# Editing an antibody Fv against a ketosteroid isomerase-related protein

The target, a ketosteroid isomerase-related protein from Pseudomonadota: MSTEANVAVARQFYDCFSAGDLEGVMATMSEDARFRVPGKPDEFGSAGWYDKAKIRRLFELMISRLKNGLRMEVLSVLADGDRVALEVASDGELENGRRYNNEYFVLFTIANGKIKEVREYNDTLHAYKTWIED

The starting Fv: VH: QVQLVESGGGLIQPGGSLRLSCAASGFTIRGFEMSWVRQAPGKGLEWVSVIEFGGSTYYADSVKGRFTISRDNSKNTLYLQMNSLRAEDTAVYYCARVLFLDSTIEYWGQGTLVTVSS VL: QSALTQPPSASGSPGQSVTISCTGTSSDIGAYDYVSWYQQHPGKAPKLMIYEVSKRPSGVPDRFSGSKSGNTASLTVSGLQAEDEADYYCSSVGSDWTSVVFGGGTKLTVL

Predicted structure:
Amino acid sequence: MSTEANVAVARQFYDCFSAGDLEGVMATMSEDARFRVPGKPDEFGSAGWYDKAKIRRLFELMISRLKNGLRMEVLSVLADGDRVALEVASDGELENGRRYNNEYFVLFTIANGKIKEVREYNDTLHAYKTWIED
Amino acid sequence: QVQLVESGGGLIQPGGSLRLSCAASGFTIRGFEMSWVRQAPGKGLEWVSVIEFGGSTYYADSVKGRFTISRDNSKNTLYLQMNSLRAEDTAVYYCARVLFLDSTIEYWGQGTLVTVSS
Amino acid sequence: QSALTQPPSASGSPGQSVTISCTGTSSDIGAYDYVSWYQQHPGKAPKLMIYEVSKRPSGVPDRFSGSKSGNTASLTVSGLQAEDEADYYCSSVGSDWTSVVFGGGTKLTVL
């Protein structure tokens, strides 16, 4: 597939996420997709590589704790062949009143029009203070 | 490399109190969901309590109001404070690390025996 | 606390296969793929054998396998060996996702 088509798949992931369309998010991913959740594994129990089923469950949990969903804005794009890197900003409010407005750099690998692999990097201190801290 | 070592069990009379400890190594307990599971002699496994990320705690109905799960992140240690103990609380108590978003117990401690008897 | 039903016992001869069932409801085993199996030898702590229905942790032999159909999960032990004689417990996520629900256990005897 063209680099432009691969970029469109990666953008659709976030467009669906912003629209609260979890089925649309999952549909961008191949059945054997892997998603890297950031964090040091002995510091963050949530860190590591997730298969498609487990990342869906994480997204369900996040959505359930959010007041009005999570807006995901793509700020910039760098792409070469089947690899798409996106700079992303999130904005949302948890049911507990905490504001989650993280910054991400995310590397997608696209195969046959589907996301095969995601490597997410973000501000883990902000994520910790928003989602994990007592 | 992950290790969970329980201590603090023993013989106690009904109405008494005990505090169990679970020393964790190979990971930082702050970032993980941790549980206590017990097993009465000759019986099956019974979930007792969990402490989640963010410090929220949950209890089985059989112990609610009498037991308190807590942790000391500076000592990397999980606790179970057991008050108003009854004969039916007699069991081996296991410390457990729970796999995130799965309820699977990845790692079990060796257990510590609590006997509640007159 | 046991909401999951297991047979109290099972048996087989060395080299045979044995299947242990774990029956829940459409709200737990039927709804989610979060079934685990634990092996417990006498006097020892339980050991995780299978998680997420069919996944094996590192170090668990491939003669242990898991599956589910509808509201029933199954553990199959093939090529039975003497050391497989133990108690086996299934578990599922509780309805509030914060608790673990165990089956009553199955004593496996190798004849």

The site centred on a target helix carrying Lys54, Arg57, Leu58, Leu61 and Arg65. It also took in Asp51, a loop from Pro41 to Ser46, and the C-terminal stretch from Tyr128 to Asp134. Antibody residues are marked HC (heavy chain) or LC (light chain) and numbered sequentially along each chain, without an antibody numbering scheme. Residues with neither mark belong to the target.

Nothing was measured: every structure and outcome here came from computational prediction. Each candidate was made from the current lead, initially the starting Fv, and compared with it.

1. The first candidate combined HC Phe32→Asp and LC Tyr34→Gln. The phenylalanine, in CDR-H1, had rested against Asp42, Phe44 and Gly45, and the tyrosine, in CDR-L1, against Arg57. The variant was predicted to associate with the target less readily than the current lead and was dropped. Both replacements only grazed the target, and HC Gly31 lost its backbone hydrogen bond to Gly45. Losing aromatic surface probably hurt, as may placing a carboxylate near an acidic loop.

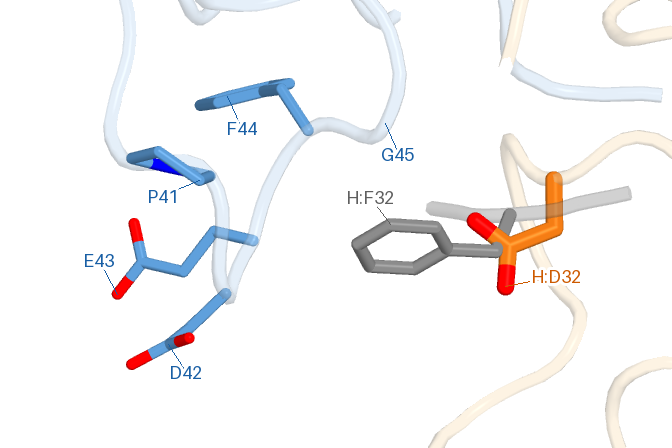
HC Phe32→Asp beside target Pro41 to Gly45, with the old side chain gray, the new one orange and target residues blue. In every panel, a dashed line is a polar contact in that particular model; the description keeps to bonds found in a majority of the models.

2. Next came HC Phe32→Tyr with HC Phe100→Leu. HC Phe32 had covered the Asp42 loop, while HC Phe100, in CDR-H3, had lain against Ser46, Leu58 and Leu61 and made a backbone hydrogen bond to Lys54. The edits left a much weaker predicted binder, which was discarded. The model could not place the antibody reliably, so there were no contacts to interpret and no way to divide the blame.

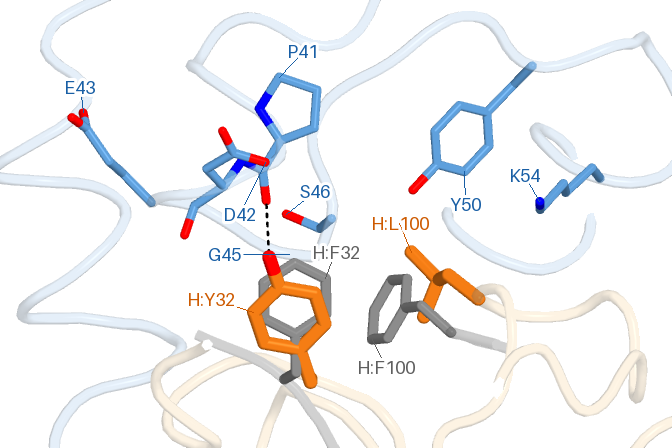
HC Phe32→Tyr and HC Phe100→Leu, with target residues including Asp42, Ser46 and Lys54.

3. This candidate paired HC Phe100→Tyr, at the ring touching Ser46 and both helix leucines, with LC Glu52→Met, where the glutamate had only brushed Lys54. Introducing them left predicted affinity about unchanged, and the current lead stayed. The tyrosine kept Ser46, Leu58 and the backbone bond but lost Leu61, while the methionine skimmed Asp51. LC Tyr32 and LC Trp97 reached Ala53, and HC Arg71 lost its salt bridge to Asp134. A ring of similar shape apparently served well enough.

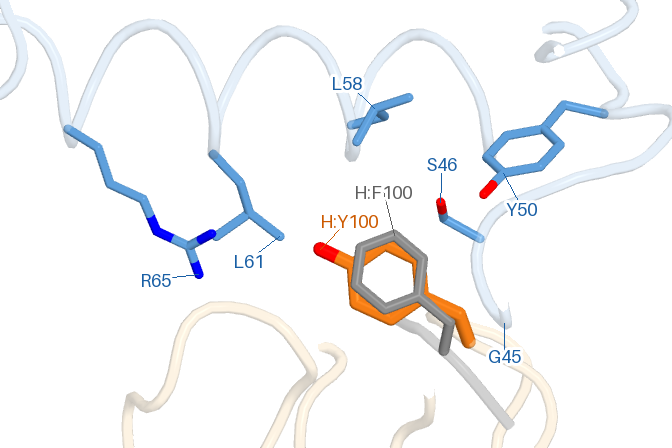
HC Phe100→Tyr among target Ser46, Tyr50, Leu58 and Leu61.

4. HC Leu99→Arg changed a CDR-H3 residue that had made only glancing contact with Lys54. The variant was predicted to bind far more tightly and became the current lead. The arginine's own contact did not explain this, since it put a positive charge near Lys54. However, HC Asp102 now lay against that lysine and formed a salt bridge with it, and HC Phe53 reached Trp131. The benefit was plausibly indirect, through a repositioning of CDR-H3.

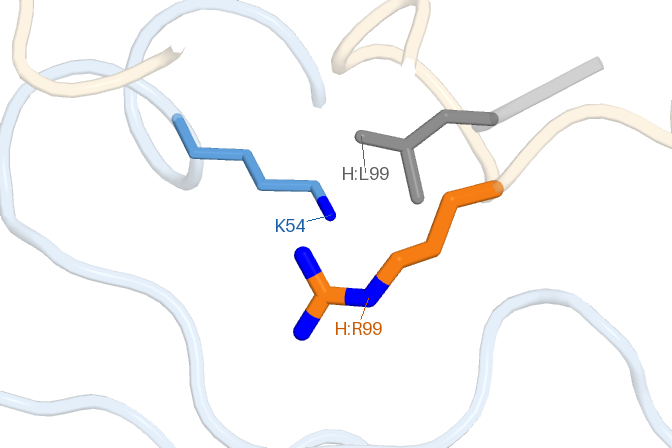
HC Leu99→Arg near target Lys54.

5. LC Tyr34→Arg was tried with LC Asp96→Met. In the current lead, the tyrosine hydrogen-bonded to Asp51 and leaned on both Asp51 and Lys54, while the aspartate, in CDR-L3, scarcely met Arg57. The pair was expected to weaken binding and was not kept. The arginine formed a salt bridge with Asp51, and the methionine made a backbone hydrogen bond to Arg57. But HC Ser56 lost its hydrogen bond to Arg65, and HC Asp102 no longer nestled against Lys54. Adding positive charge and removing negative charge beside a basic helix may have outweighed the new bonds.

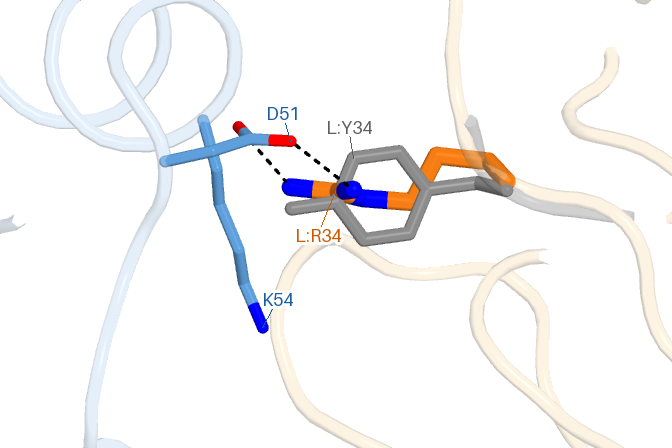
LC Tyr34→Arg with target Asp51 and Lys54.

6. HC Asp102→Glu lengthened the side chain that lay against Lys54 and formed a salt bridge with it. The modelled interface was plausibly less stable, so the aspartate stayed. Glutamate kept both interactions, but hydrogen bonds from HC Gly54 to Ile132 and from HC Ser56 to Arg65 disappeared. In this background, accommodating the extra methylene may have shifted CDR-H2.

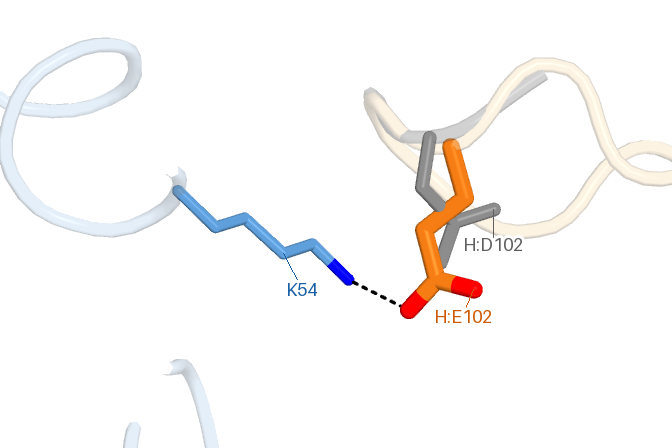
HC Asp102→Glu beside target Lys54.

7. HC Arg30→Ser came with HC Tyr58→His. The arginine had rested on Tyr128 and hydrogen-bonded to it, whereas the tyrosine, in CDR-H2, had no lasting target contact. The variant was predicted to associate more readily and became the current lead. Serine kept the hydrogen bond, and histidine stayed clear of the target. HC Phe32 gained Glu43 and Phe44, and HC Phe53 gained Gly45 while leaving Trp131, though contacts with Arg65 and Lys54 thinned. Closer seating on the loop may have helped, but neither edit could be credited alone.

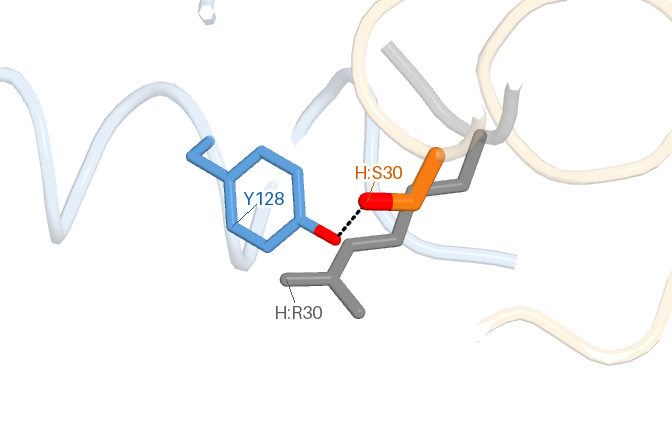
HC Arg30→Ser next to target Tyr128.

8. HC Asp102→Glu returned, now with LC Trp97→Gly. The aspartate had formed a salt bridge with Lys54, and the tryptophan, in CDR-L3, had lain against Arg57. The edits gave a stronger predicted binder, and both were carried forward. Glutamate kept the bridge and added close contact with Lys54. LC Gly97 and HC Leu101 each made a backbone hydrogen bond to Arg57, and LC Tyr34 moved from Lys54 to Arg57. Removing the indole perhaps let Arg57 approach the backbone. Glutamate alone had fared worse in candidate 6, so its effect seemed to depend on its surroundings, or the glycine made up for it.

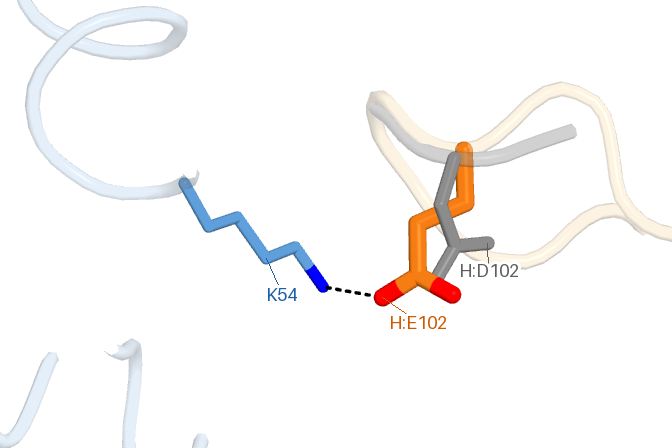
HC Asp102→Glu and target Lys54.

9. This candidate carried HC Phe32→Trp and HC Leu101→Ile. The phenylalanine had spanned Asp42 to Gly45, and the leucine had touched Lys54, Arg57 and Leu58 while bonding to Arg57 through its backbone. Introducing them sharply decreased predicted affinity, and they were rejected. Tryptophan hydrogen-bonded to the Pro41 backbone but lost Asp42, Glu43 and Phe44. Isoleucine kept its neighbours but lost the backbone bond, and HC Phe100 lost its bond to Lys54. An oversized ring, a β-branched side chain disturbing CDR-H3, or both could have been responsible.

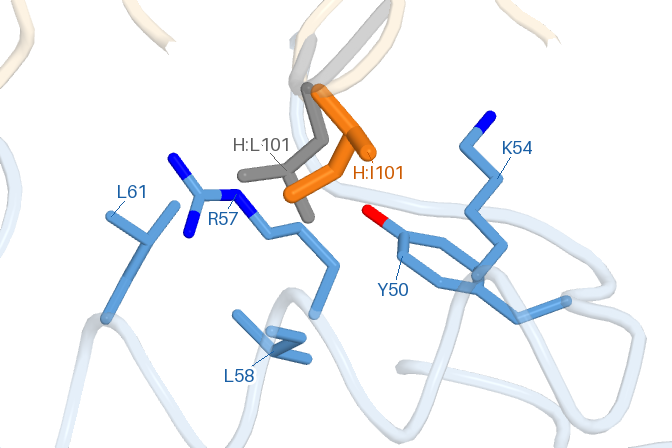
HC Leu101→Ile among target Lys54, Arg57, Leu58 and Leu61.

10. HC Ser30→Arg restored the original residue where serine had hydrogen-bonded to Tyr128. The variant was predicted to bind about as tightly as the current lead, which was retained. Arginine lay against Tyr128 without the hydrogen bond. Either contact seemed adequate, which cautioned against attributing the gain in candidate 7 to serine.

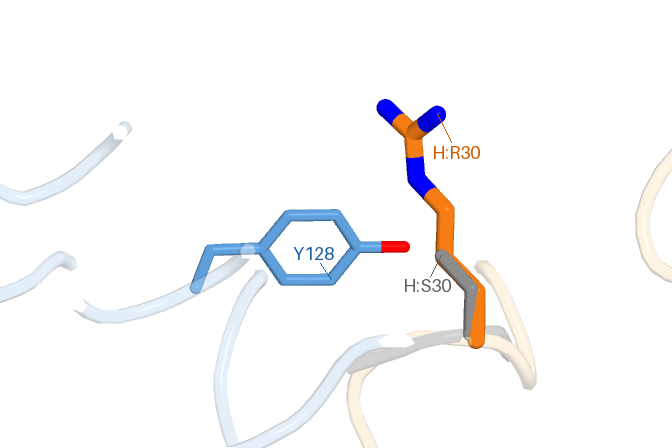
HC Ser30→Arg beside target Tyr128.

11. HC Phe100→His altered the ring that sat against Ser46, Leu58 and Leu61. The edit was expected to weaken binding and was set aside. Histidine kept Ser46 and the backbone bond to Lys54 but reached neither leucine. Its smaller, more polar ring probably suited this hydrophobic patch less well than phenylalanine or tyrosine.

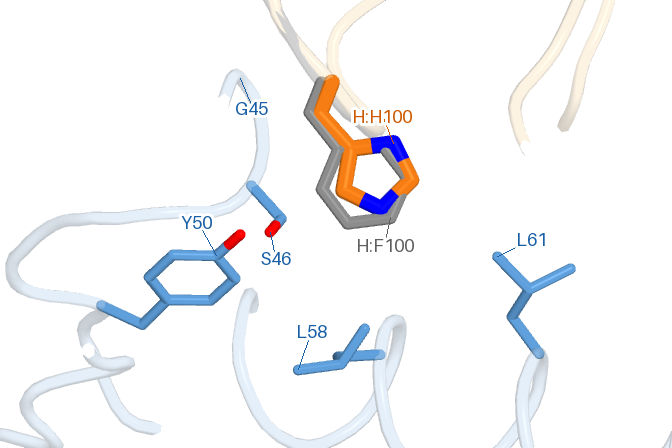
HC Phe100→His with target Ser46, Tyr50, Leu58 and Leu61.

12. HC Ser30→Thr and HC Phe32→Val replaced the hydrogen-bond partner of Tyr128 and the ring covering Asp42 to Gly45. The modelled interface was plausibly far less stable, and the current lead stood. Threonine only skimmed Tyr128 and Ile132, and valine hardly reached Gly45. HC Phe53 slid from Gly45 and Ser46 toward Leu61 and Trp131. The missing ring was the likelier cause, echoing candidate 1, although the edits were not separated.

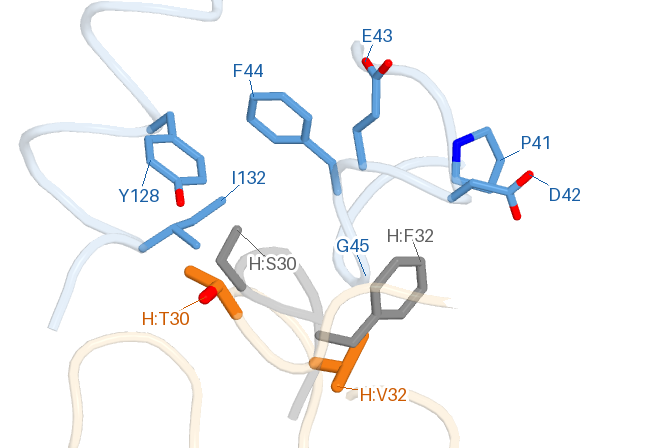
HC Ser30→Thr and HC Phe32→Val, with target Pro41 to Gly45, Tyr128 and Ile132.

13. HC Phe27→Thr was combined with HC Ser30→Asp. The phenylalanine had touched Asp42, and the serine had bonded to Tyr128. The variant was predicted to associate as readily as the current lead and did not replace it. Threonine made no persistent contact, aspartate preserved the hydrogen bond, and HC Gly55 gained a backbone bond to Asp134. The ring at HC position 27 therefore looked dispensable.

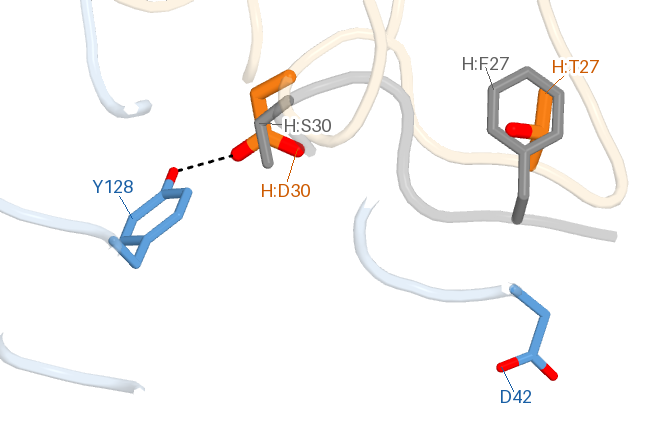
HC Phe27→Thr and HC Ser30→Asp, with target Asp42 and Tyr128.

14. HC Phe100→Lys put a flexible, charged side chain where the ring had met Ser46, Leu58 and Leu61. This left a much weaker predicted binder, which was dropped. Lysine found no steady contact, HC Leu101 lost Lys54, and HC Phe32 lost Phe44. A new salt bridge from LC Glu52 to Lys54 did not compensate. A positive charge was probably ill suited to leucines flanked by basic residues.

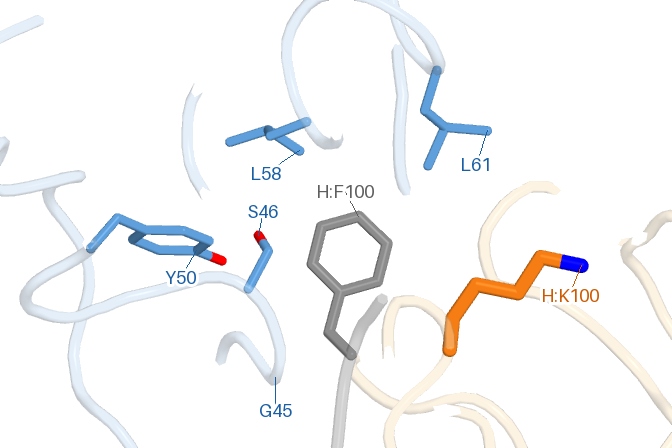
HC Phe100→Lys near target Ser46, Tyr50, Leu58 and Leu61.

15. HC Phe32→Tyr reappeared alongside HC Ile51→Tyr. The phenylalanine had covered Asp42 to Gly45, and the isoleucine, in CDR-H2, had just grazed Asp134. Introducing them left predicted affinity essentially unchanged, so neither was adopted. HC Tyr32 lay along Glu43 to Gly45 and hydrogen-bonded to the backbone of Pro41, Asp42 and Glu43. HC Tyr51 touched and bonded to Asp134. The new bonds may simply have replaced bonds to water. Tyrosine's acceptance here cast suspicion on HC Leu100 in candidate 2, though the backgrounds differed.

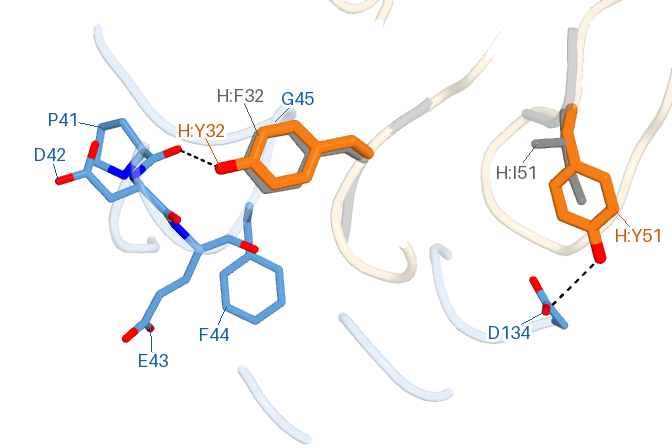
HC Phe32→Tyr and HC Ile51→Tyr, with target Pro41 to Gly45 and Asp134.

16. HC Gly31→Thr was paired with LC Val93→Leu. The glycine had made a backbone-to-backbone hydrogen bond with Gly45, and the valine had lightly brushed Arg57. The variant was predicted to bind about as tightly, and the current lead remained. Threonine kept that bond, added one to the Glu43 backbone, and touched Phe44 and Tyr128, while leucine stayed marginal. There was apparently room for a small side chain, but the contacts did not explain why filling it brought no gain.

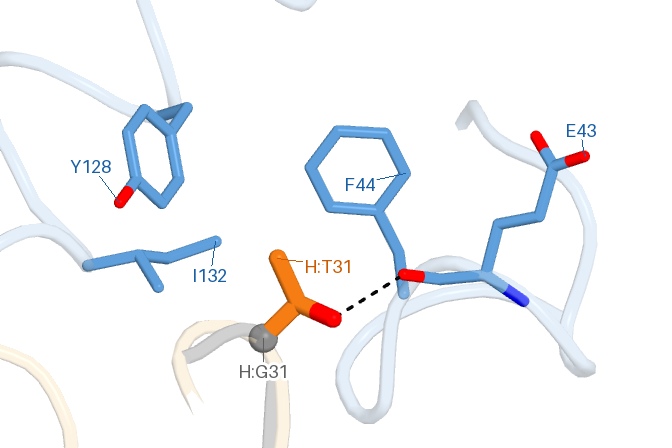
HC Gly31→Thr among target Glu43, Phe44, Tyr128 and Ile132.

17. HC Gly31→Asp came with HC Phe53→Leu. The glycine had bonded to Gly45, and the phenylalanine had touched Gly45, Ser46 and Ile132 while bonding to Arg65 through its backbone. The pair was expected to weaken binding and was not kept. Aspartate retained the Gly45 bond, touched Phe44 and bonded to Tyr128, which HC Ser30 released. Leucine lost Gly45, HC Phe32 lost Asp42, and HC Leu101 lost Lys54. Either a carboxylate near the acidic loop or the loss of the ring could have been the cause.

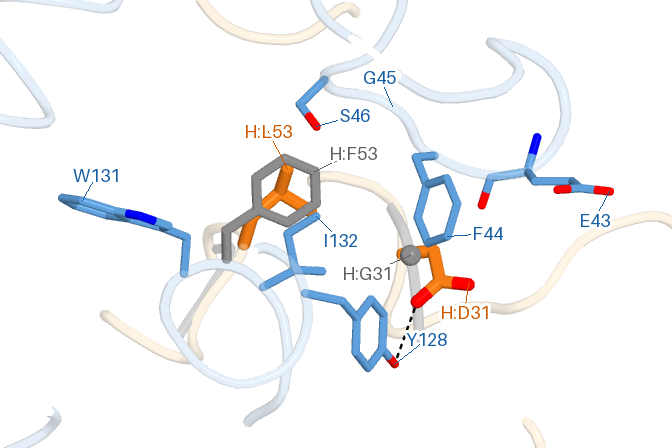
HC Gly31→Asp and HC Phe53→Leu, with target Glu43 to Ser46, Tyr128, Trp131 and Ile132.

The best design overall was candidate 8, carrying HC Arg30→Ser, HC Tyr58→His, HC Leu99→Arg, HC Asp102→Glu and LC Trp97→Gly. Its interface was modelled with confidence, and it was predicted to bind far better than the starting Fv.

Its sequence: VH: QVQLVESGGGLIQPGGSLRLSCAASGFTISGFEMSWVRQAPGKGLEWVSVIEFGGSTHYADSVKGRFTISRDNSKNTLYLQMNSLRAEDTAVYYCARVRFLESTIEYWGQGTLVTVSS VL: QSALTQPPSASGSPGQSVTISCTGTSSDIGAYDYVSWYQQHPGKAPKLMIYEVSKRPSGVPDRFSGSKSGNTASLTVSGLQAEDEADYYCSSVGSDGTSVVFGGGTKLTVL

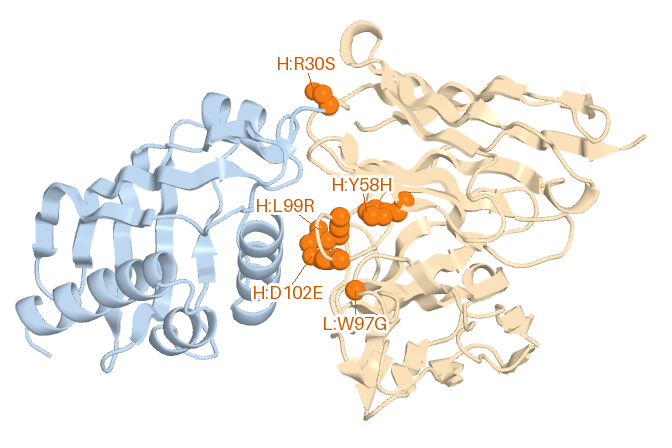
The whole final complex, with the target pale blue, the binder pale orange and side chains that differ from the start as orange spheres.

For this target, the predictions favored two aromatic anchors: HC position 100 against Ser46, Leu58 and Leu61, and HC position 32 along Asp42 to Gly45. Phenylalanine suited both, and tyrosine was tolerated in some combinations. HC Phe53 spanning Gly45, Ser46 and Ile132, and HC Leu101 on the helix, also looked worth keeping, though each was changed only alongside another edit.

Around the basic helix, the predictions favored arginine at HC position 99, apparently acting indirectly, and an acid at HC position 102 to pair with Lys54. Glutamate there did well only when accompanied by LC Gly97, whose backbone met Arg57 along with the ring of LC Tyr34. Backbone bonds from HC Thr28 and HC Gly31 held the loop, and salt bridges joined HC Glu52 to Arg65 and HC Arg71 to Asp134. HC position 30 accepted serine, arginine or aspartate.

The predictions argued against histidine or lysine at HC position 100 and, less directly, against leucine there, small residues or tryptophan at HC position 32, and aspartate beside the acidic loop. Extra hydrogen bonds or salt bridges did not by themselves improve predicted binding, so preserving the fit of the anchors appeared to matter more.